The site on azurin, a small bacterial copper protein, posed a problem of fitting a largely greasy surface with polar groups set among it. Its loops offered methionine, proline and phenylalanine side chains beside an exposed glycine, while its helices mixed small aliphatic residues with glutamines and a glutamate. A binder had to cover the nonpolar parts without leaving those polar groups buried and unpaired.

Target sequence: MTRYFALLALLISTAVAGCSAPTEKSDAPAPAATAPSSSSSAPANQVHDGRAIEITGNDTMKFSVTEIVAKPGEKLSVTLVNIGTTPKFSMGHNWLLLASGVDIQPFLVASAEAVTTDYVPRATNGGKILAATKLLGPKERDTVTFTAPTTPGRYEFLCSFPGHYQVGMRGVLIVQ

Starting binder, a 70-residue helical miniprotein: SPSDSVEDQVRLIRRNIRRVRRKLEARGEPPEHVVKMLRAMLEVMKSSSPDLRERLFRILLRRLEHILAA

Modelled complex:
Amino acid sequence: MTRYFALLALLISTAVAGCSAPTEKSDAPAPAATAPSSSSSAPANQVHDGRAIEITGNDTMKFSVTEIVAKPGEKLSVTLVNIGTTPKFSMGHNWLLLASGVDIQPFLVASAEAVTTDYVPRATNGGKILAATKLLGPKERDTVTFTAPTTPGRYEFLCSFPGHYQVGMRGVLIVQ
Amino acid sequence: SPSDSVEDQVRLIRRNIRRVRRKLEARGEPPEHVVKMLRAMLEVMKSSSPDLRERLFRILLRRLEHILAA
């Protein structure tokens, strides 16, 4: 702890031998609600300069957002939040945006085989992936910032955890 | 393998899906979404080309064994 203050003050003053701490606690703090207690390990200070879109994934294998409309070349910041409670090993979620024209069934099979890389098949299919979050466990979040394709069209996004696409954990980015 | 006809693979997967349902029920966990997901994967396996079908079969078995061991 703590207090070297009491000790530093103690070295000079006998004033509060009540080891300062005894009295305190907590009804005093006008919480510096605007004064941050920023001395803790702050999260990484990432700048996300694209248009922000928050998407949740849940224990019923659904995304909260299944359609995103963007202009060609628009910068986007997609944040996925896993709001479920089931462990990552059994119910992990990610968010992958694919290039146009991807043959989905072989892509999904390769994804399911990519166990050690978050079900993201970069070794065999990396060129088909325009953006991807990490695989998330309960209450975790991740943000990916990317530039929407410049070619107008429909670009599928999905969770690549085995089986989730097949029960509807997917959507579309419409570039127009 | 010669003994792994598509019909045999489907039968094995269906048997293990029933086991997963029972295990989740015994743990007090609702099985419906997991069972629906496993059945959807099975239907894709059944309609896939032989190469994709064999890979999907292994993926499904691994997923099933994993749930059953948990």

All structures were computed, and every binding outcome is a prediction from a modeled interface, not a measurement.

At the start, the binder's second helix laid H33, M37, A40 and M41 across target T60, M61, P162, G163, Q166 and V167. Its third helix ran from target P106, V109 and E113 to F89 and F161. Each mutant was compared with the parent sequence, the best design up to that point.

## Mutant 1: positions 37 and 40

M37L+A40S brought a steep decline in predicted affinity. On the second helix, M37 had covered target M61, G163 and V167, and A40 had rested against Q166. The mutant could not be placed reliably, so its contacts were unknown. Branched leucine may have fitted less easily than flexible methionine, and serine added polarity at a packing position.

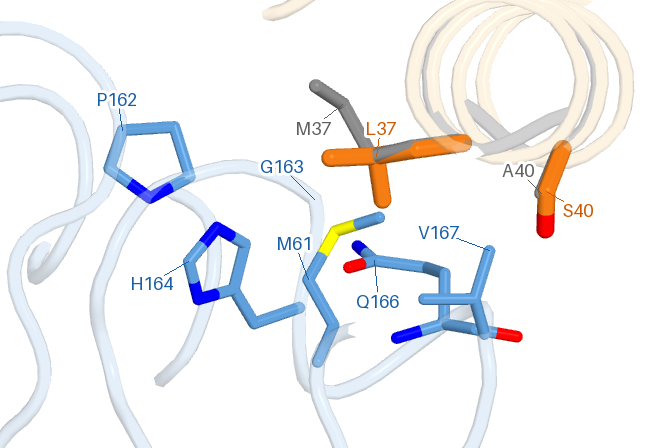
M37L+A40S laid onto the earlier pose near target M61, G163, Q166 and V167, with old side chains gray, new ones orange and target residues blue. These views use one predicted model apiece and draw its polar contacts as dashes; the text goes by what most predictions agree on, which may be fewer bonds.

## Mutant 2: positions 33 and 63

With H33G+R63H, the model predicted a much looser binder than the parent sequence. Glycine gave up H33's packing on target T60. On the third helix, H63 still met target F161 but lost arginine's hydrogen bond to the F89 backbone. Either loss could have mattered, as could glycine's tendency to loosen a helix.

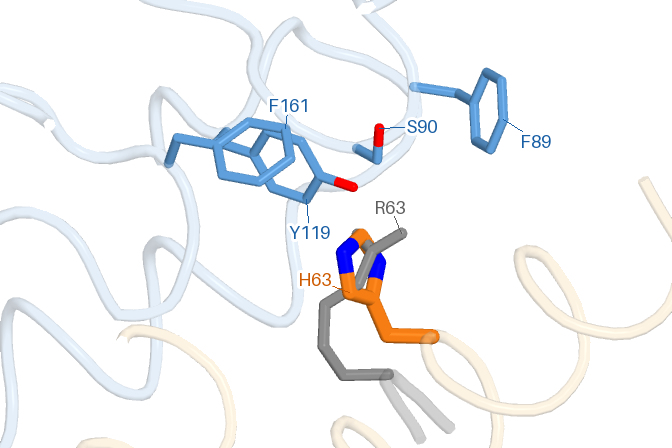
R63H beside target F89, S90, Y119 and F161.

## Mutant 3: positions 52 and 55

Against the parent sequence, L52F+R55E ranked far lower for predicted binding. These third-helix positions had both touched target V109, with L52 also reaching P106 and R55 forming a salt bridge to E113. No dependable pose emerged. Facing E113 with another negative charge was a plausible cause, though the bulkier phenylalanine could have contributed.

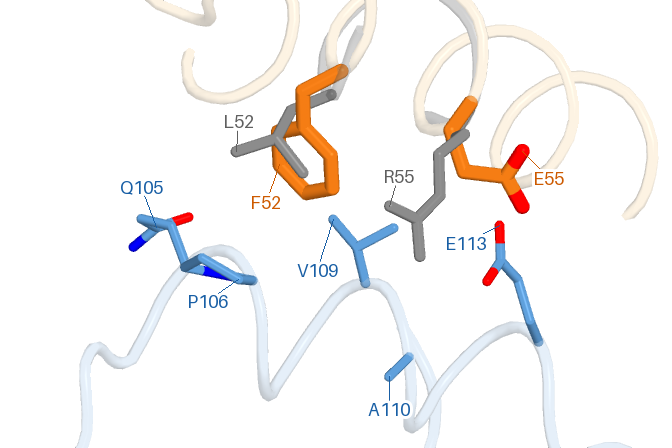
L52F+R55E laid onto the earlier pose near target P106, V109 and E113.

## Mutant 4: positions 33, 41 and 66

H33G+M41A+H66R left the binder much weaker in the prediction. The original side chains had covered target T60, the P162–G163 pair and F89, respectively. Two were cut short and the third became long and charged, which probably undermined several anchors at once. The binder's placement was too uncertain to say more.

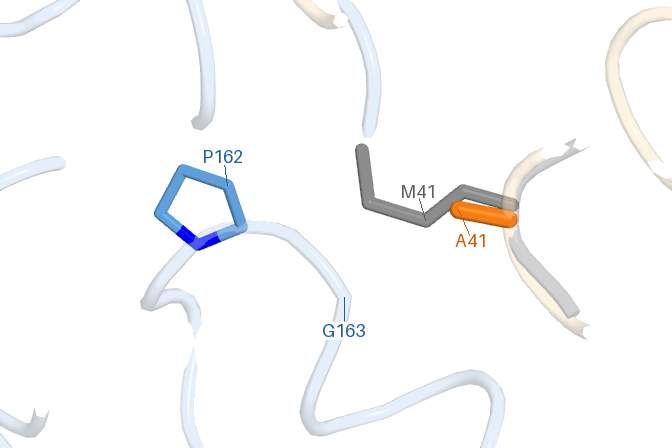
M41A laid onto the earlier pose near target P162 and G163.

## Mutant 5: positions 34 and 59

V34T+I59V improved predicted affinity and became the parent sequence. T34 only grazed target M61, as valine had. On the third helix, I59 had touched target V109, A112 and E113, whereas V59 kept just A112. The smaller side chain may have let the helix sit more comfortably, but the contacts did not explain the gain.

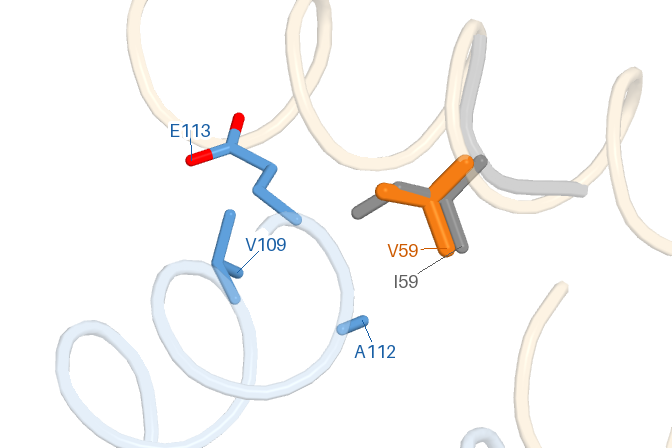
I59V beside target V109, A112 and E113.

## Mutant 6: positions 37 and 56

The M37L+L56F mutant was expected to bind far more loosely than the parent sequence. L37 kept methionine's partners and added target H164, while F56 pressed on V109, which L56 had only brushed. Binder A40 left target Q166 as V44 reached it. The extra contacts brought no benefit, perhaps because the new shapes propped the surfaces apart.

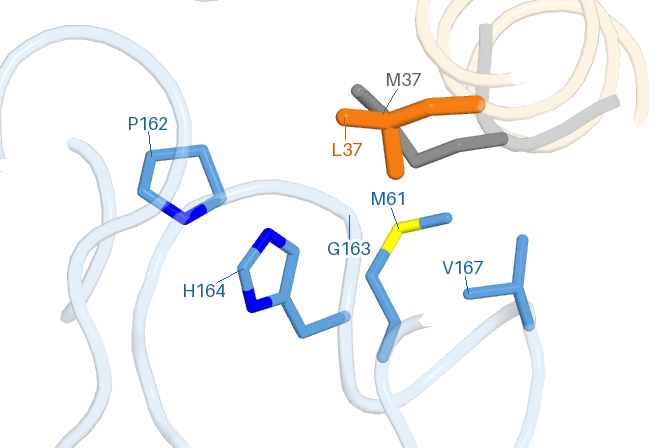
M37L beside target M61, G163, H164 and V167.

## Mutant 7: positions 55 and 56

R55G+L56S ranked below the parent sequence for predicted binding. Glycine removed both the salt bridge to target E113 and the packing on V109, and S56 scarcely reached Q105 and Q166. The binder shifted, pulling H33 off target T60 and M37 off G163 and V167. Trimming the third helix thus appeared to unseat the second.

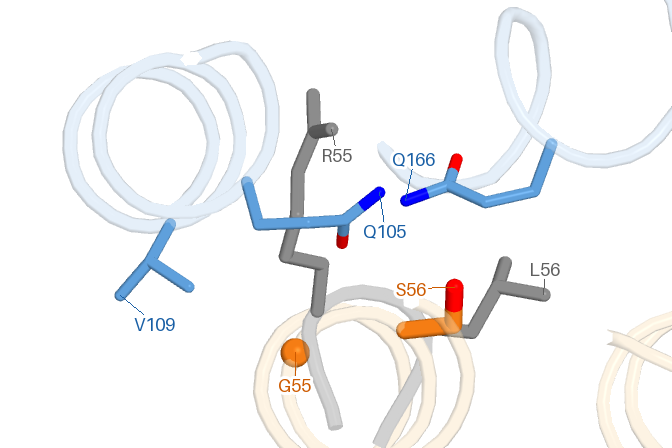
R55G+L56S near target Q105, V109 and Q166, with the old binder laid onto the new pose.

## Mutant 8: positions 33, 41 and 55

H33Y+M41L+R55F made for a far weaker predicted binder. It adopted a different pose, with Y33 on target Q105, P106 and V109, away from histidine's partner T60. L41 kept target G163 but lost P162, and F55, unable to form a salt bridge, ended up skimming D59. Losing the charge pair may have helped free the binder to reorient.

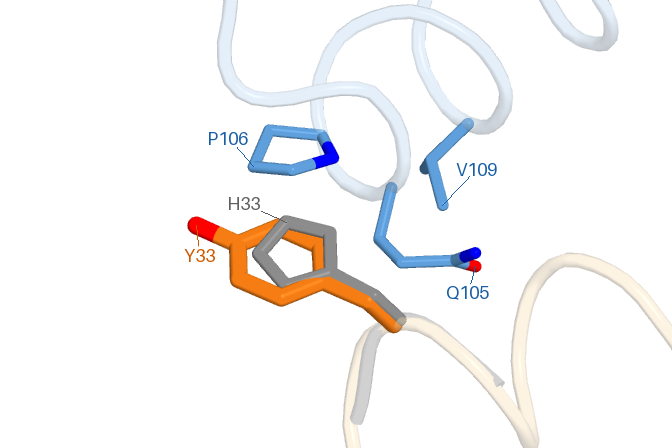
H33Y near target Q105, P106 and V109, with the old binder laid onto the new pose.

## Mutant 9: positions 40 and 63

Predicted affinity fell sharply with A40G+R63Y. Without alanine's methyl group, position 40 hardly touched target Q166. Y63 lost arginine's hydrogen bond to the F89 backbone and made only glancing contact with F161, and the pose shifted. A large, rigid ring apparently could not settle where arginine had, though glycine may have shared the blame.

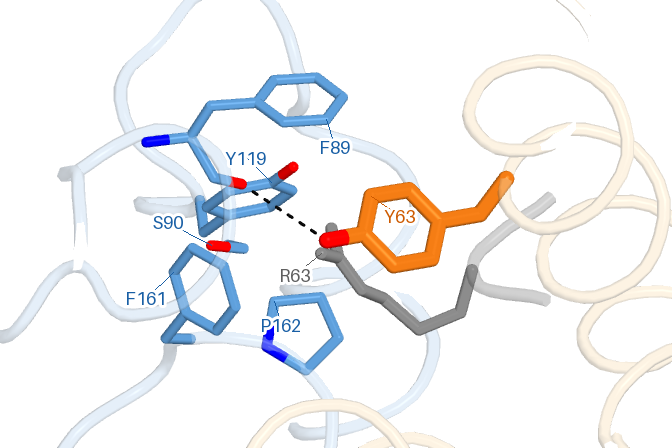
R63Y beside target F89, S90 and F161.

## Mutant 10: positions 52 and 59

L52F+V59I gave a much looser predicted binder than the parent sequence. F52 kept target P106 but lost leucine's contact with V109, while the restored I59 added E113 to A112. Both mutations added bulk against the same target helix, suggesting that there was little room to spare.

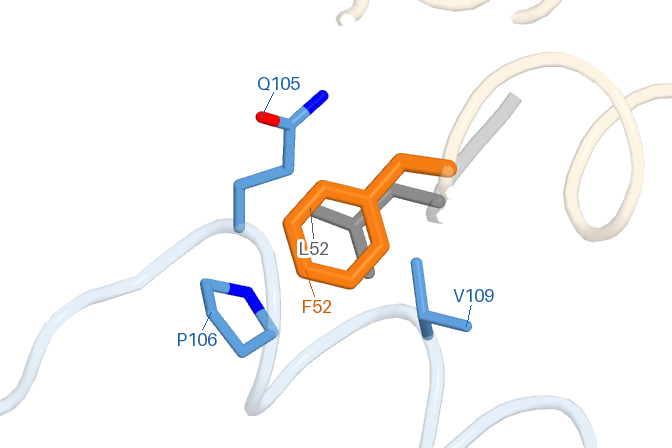
L52F beside target Q105, P106 and V109.

## Mutant 11: positions 37 and 63

M37A+R63H ranked higher for predicted binding and replaced the parent sequence. A37 retained only target G163. H63 traded the F89 backbone hydrogen bond for one to Y119 and packed on both F161 and P162. Binder R27, E29 and H33 gained target F89, P87 and D59, respectively, while A40 and L52 loosened their contacts.

Alanine may have let this end of the binder approach more closely. R63H had fared badly alongside H33G, so its value probably depended on its companions.

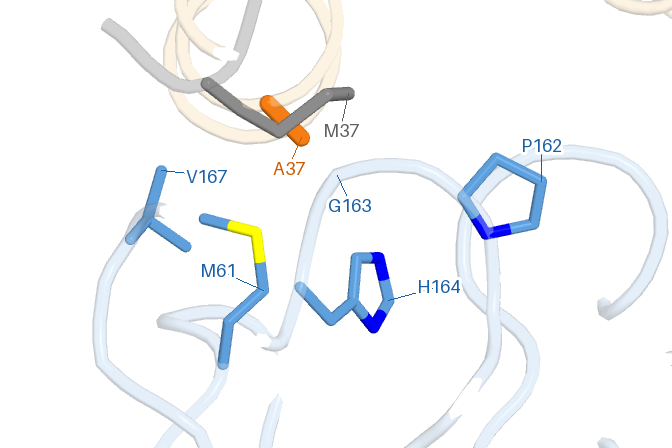
M37A beside target M61, G163 and V167.

## Mutant 12: positions 29 and 33

E29I+H33F left an about equally good predicted binder, and the parent sequence stayed. In the loop before the second helix, I29 touched target P87 as glutamate had. F33 matched histidine's packing on D59, T60 and M61, suggesting that a ring could serve here without histidine's nitrogens.

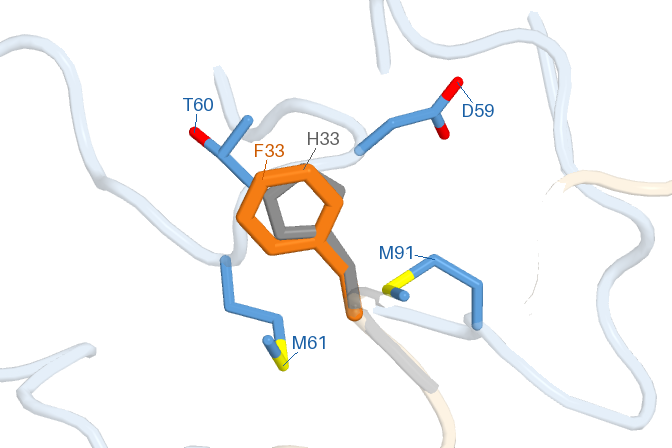
H33F beside target D59, T60 and M61.

## Mutant 13: positions 52 and 55

L52A+R55F produced a large drop in predicted affinity, and no trustworthy pose. L52 had been only lightly in touch with target V109, whereas R55 had packed there and paired with E113. That made arginine the likelier loss, although the two mutations were not separated.

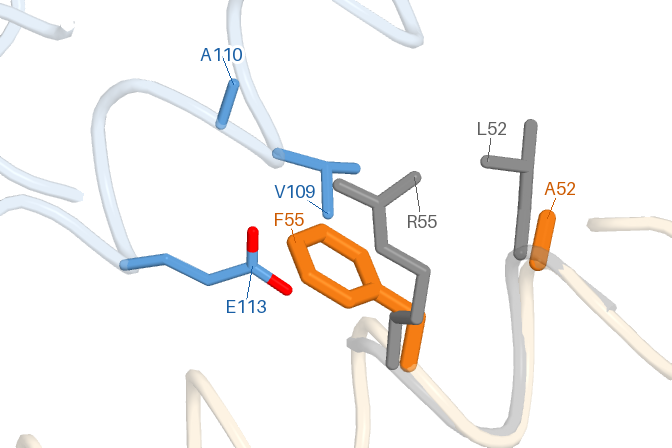
L52A+R55F laid onto the earlier pose near target V109, A110 and E113.

## Mutant 14: positions 29, 44 and 56

With E29I+V44S+L56Y, the model predicted a tighter binder, which became the parent sequence. I29 spread from target P87 onto F89, where binder L24 joined it. S44, like valine, sat just at the reach of target Q105 and Q166. Y56 kept leucine's packing on V109 and hydrogen-bonded to both glutamines.

Tyrosine's hydroxyl, missing from the phenylalanine tried earlier, offered an attractive explanation, but the credit belonged to the set.

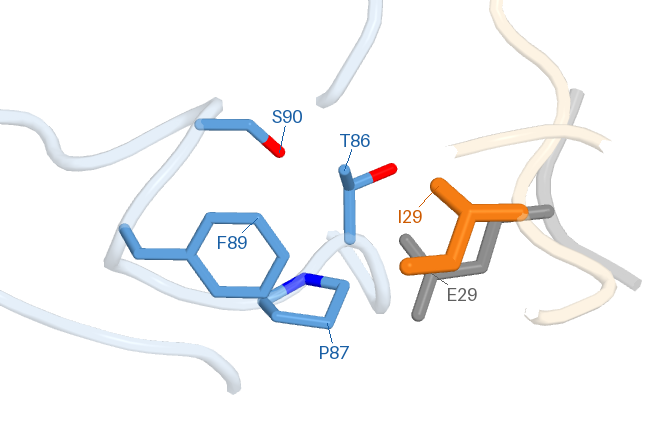
E29I beside target T86, P87, F89 and S90.

## Mutant 15: positions 41 and 67

M41G+I67G ranked far below the parent sequence for predicted binding. The glycines surrendered M41's packing on target P162 and G163 and, on the third helix, I67's on F89. Binder Y56 lost its hydrogen bonds and H63 left target P162. A new bond from S44 to target Q166 evidently did not compensate.

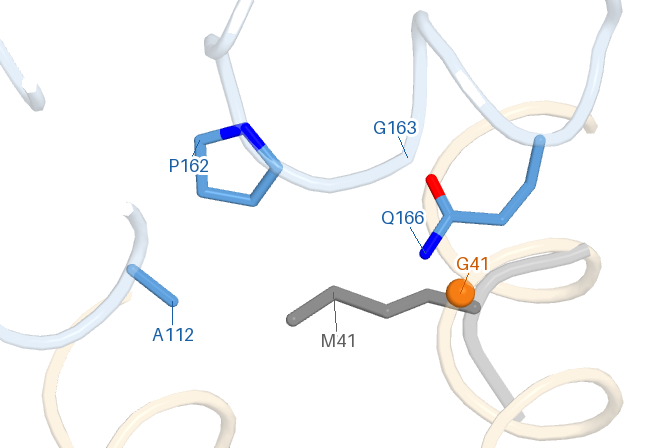
M41G beside target A112, P162, G163 and Q166.

## What the target asked for

The best design was mutant 14, carrying E29I+T34 in its loop and second helix along with the other retained changes; in full, E29I+V34T+M37A+V44S+L56Y+I59V+R63H. Its interface was modeled with confidence, and its predicted binding was far better than the starting binder's.

Final sequence: SPSDSVEDQVRLIRRNIRRVRRKLEARGIPPEHTVKALRAMLESMKSSSPDLRERYFRVLLRHLEHILAA

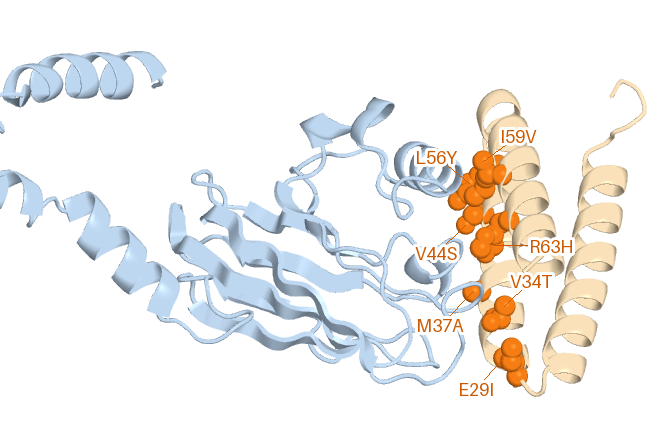
The final complex, with the target pale blue, the binder pale orange and side chains that differ from the start as orange spheres.

Because mutations always came in groups, the preference at any single position remained an inference. The predictions favored binder R55 paired with target E113, and M41 over target P162 and G163; every mutant replacing either lost ground. They favored small side chains at close approaches: A37 on target G163, A40 on Q166 and V59 on A112. Binder L24, I29 and I67 supplied nonpolar cover for target F89, while L52 covered P106 and V109.

Rings suited binder position 33, as histidine or phenylalanine over target D59, T60 and M61, and position 63, as histidine on F161 and P162. Hydroxyls found partners, with binder Y56 bridging target Q105 and Q166 and T34 bonding to the S90 backbone.

The predictions argued against glycine at contact positions, leucine at 37, phenylalanine at 52, tyrosine at 63 and, above all, leaving target E113 without its arginine.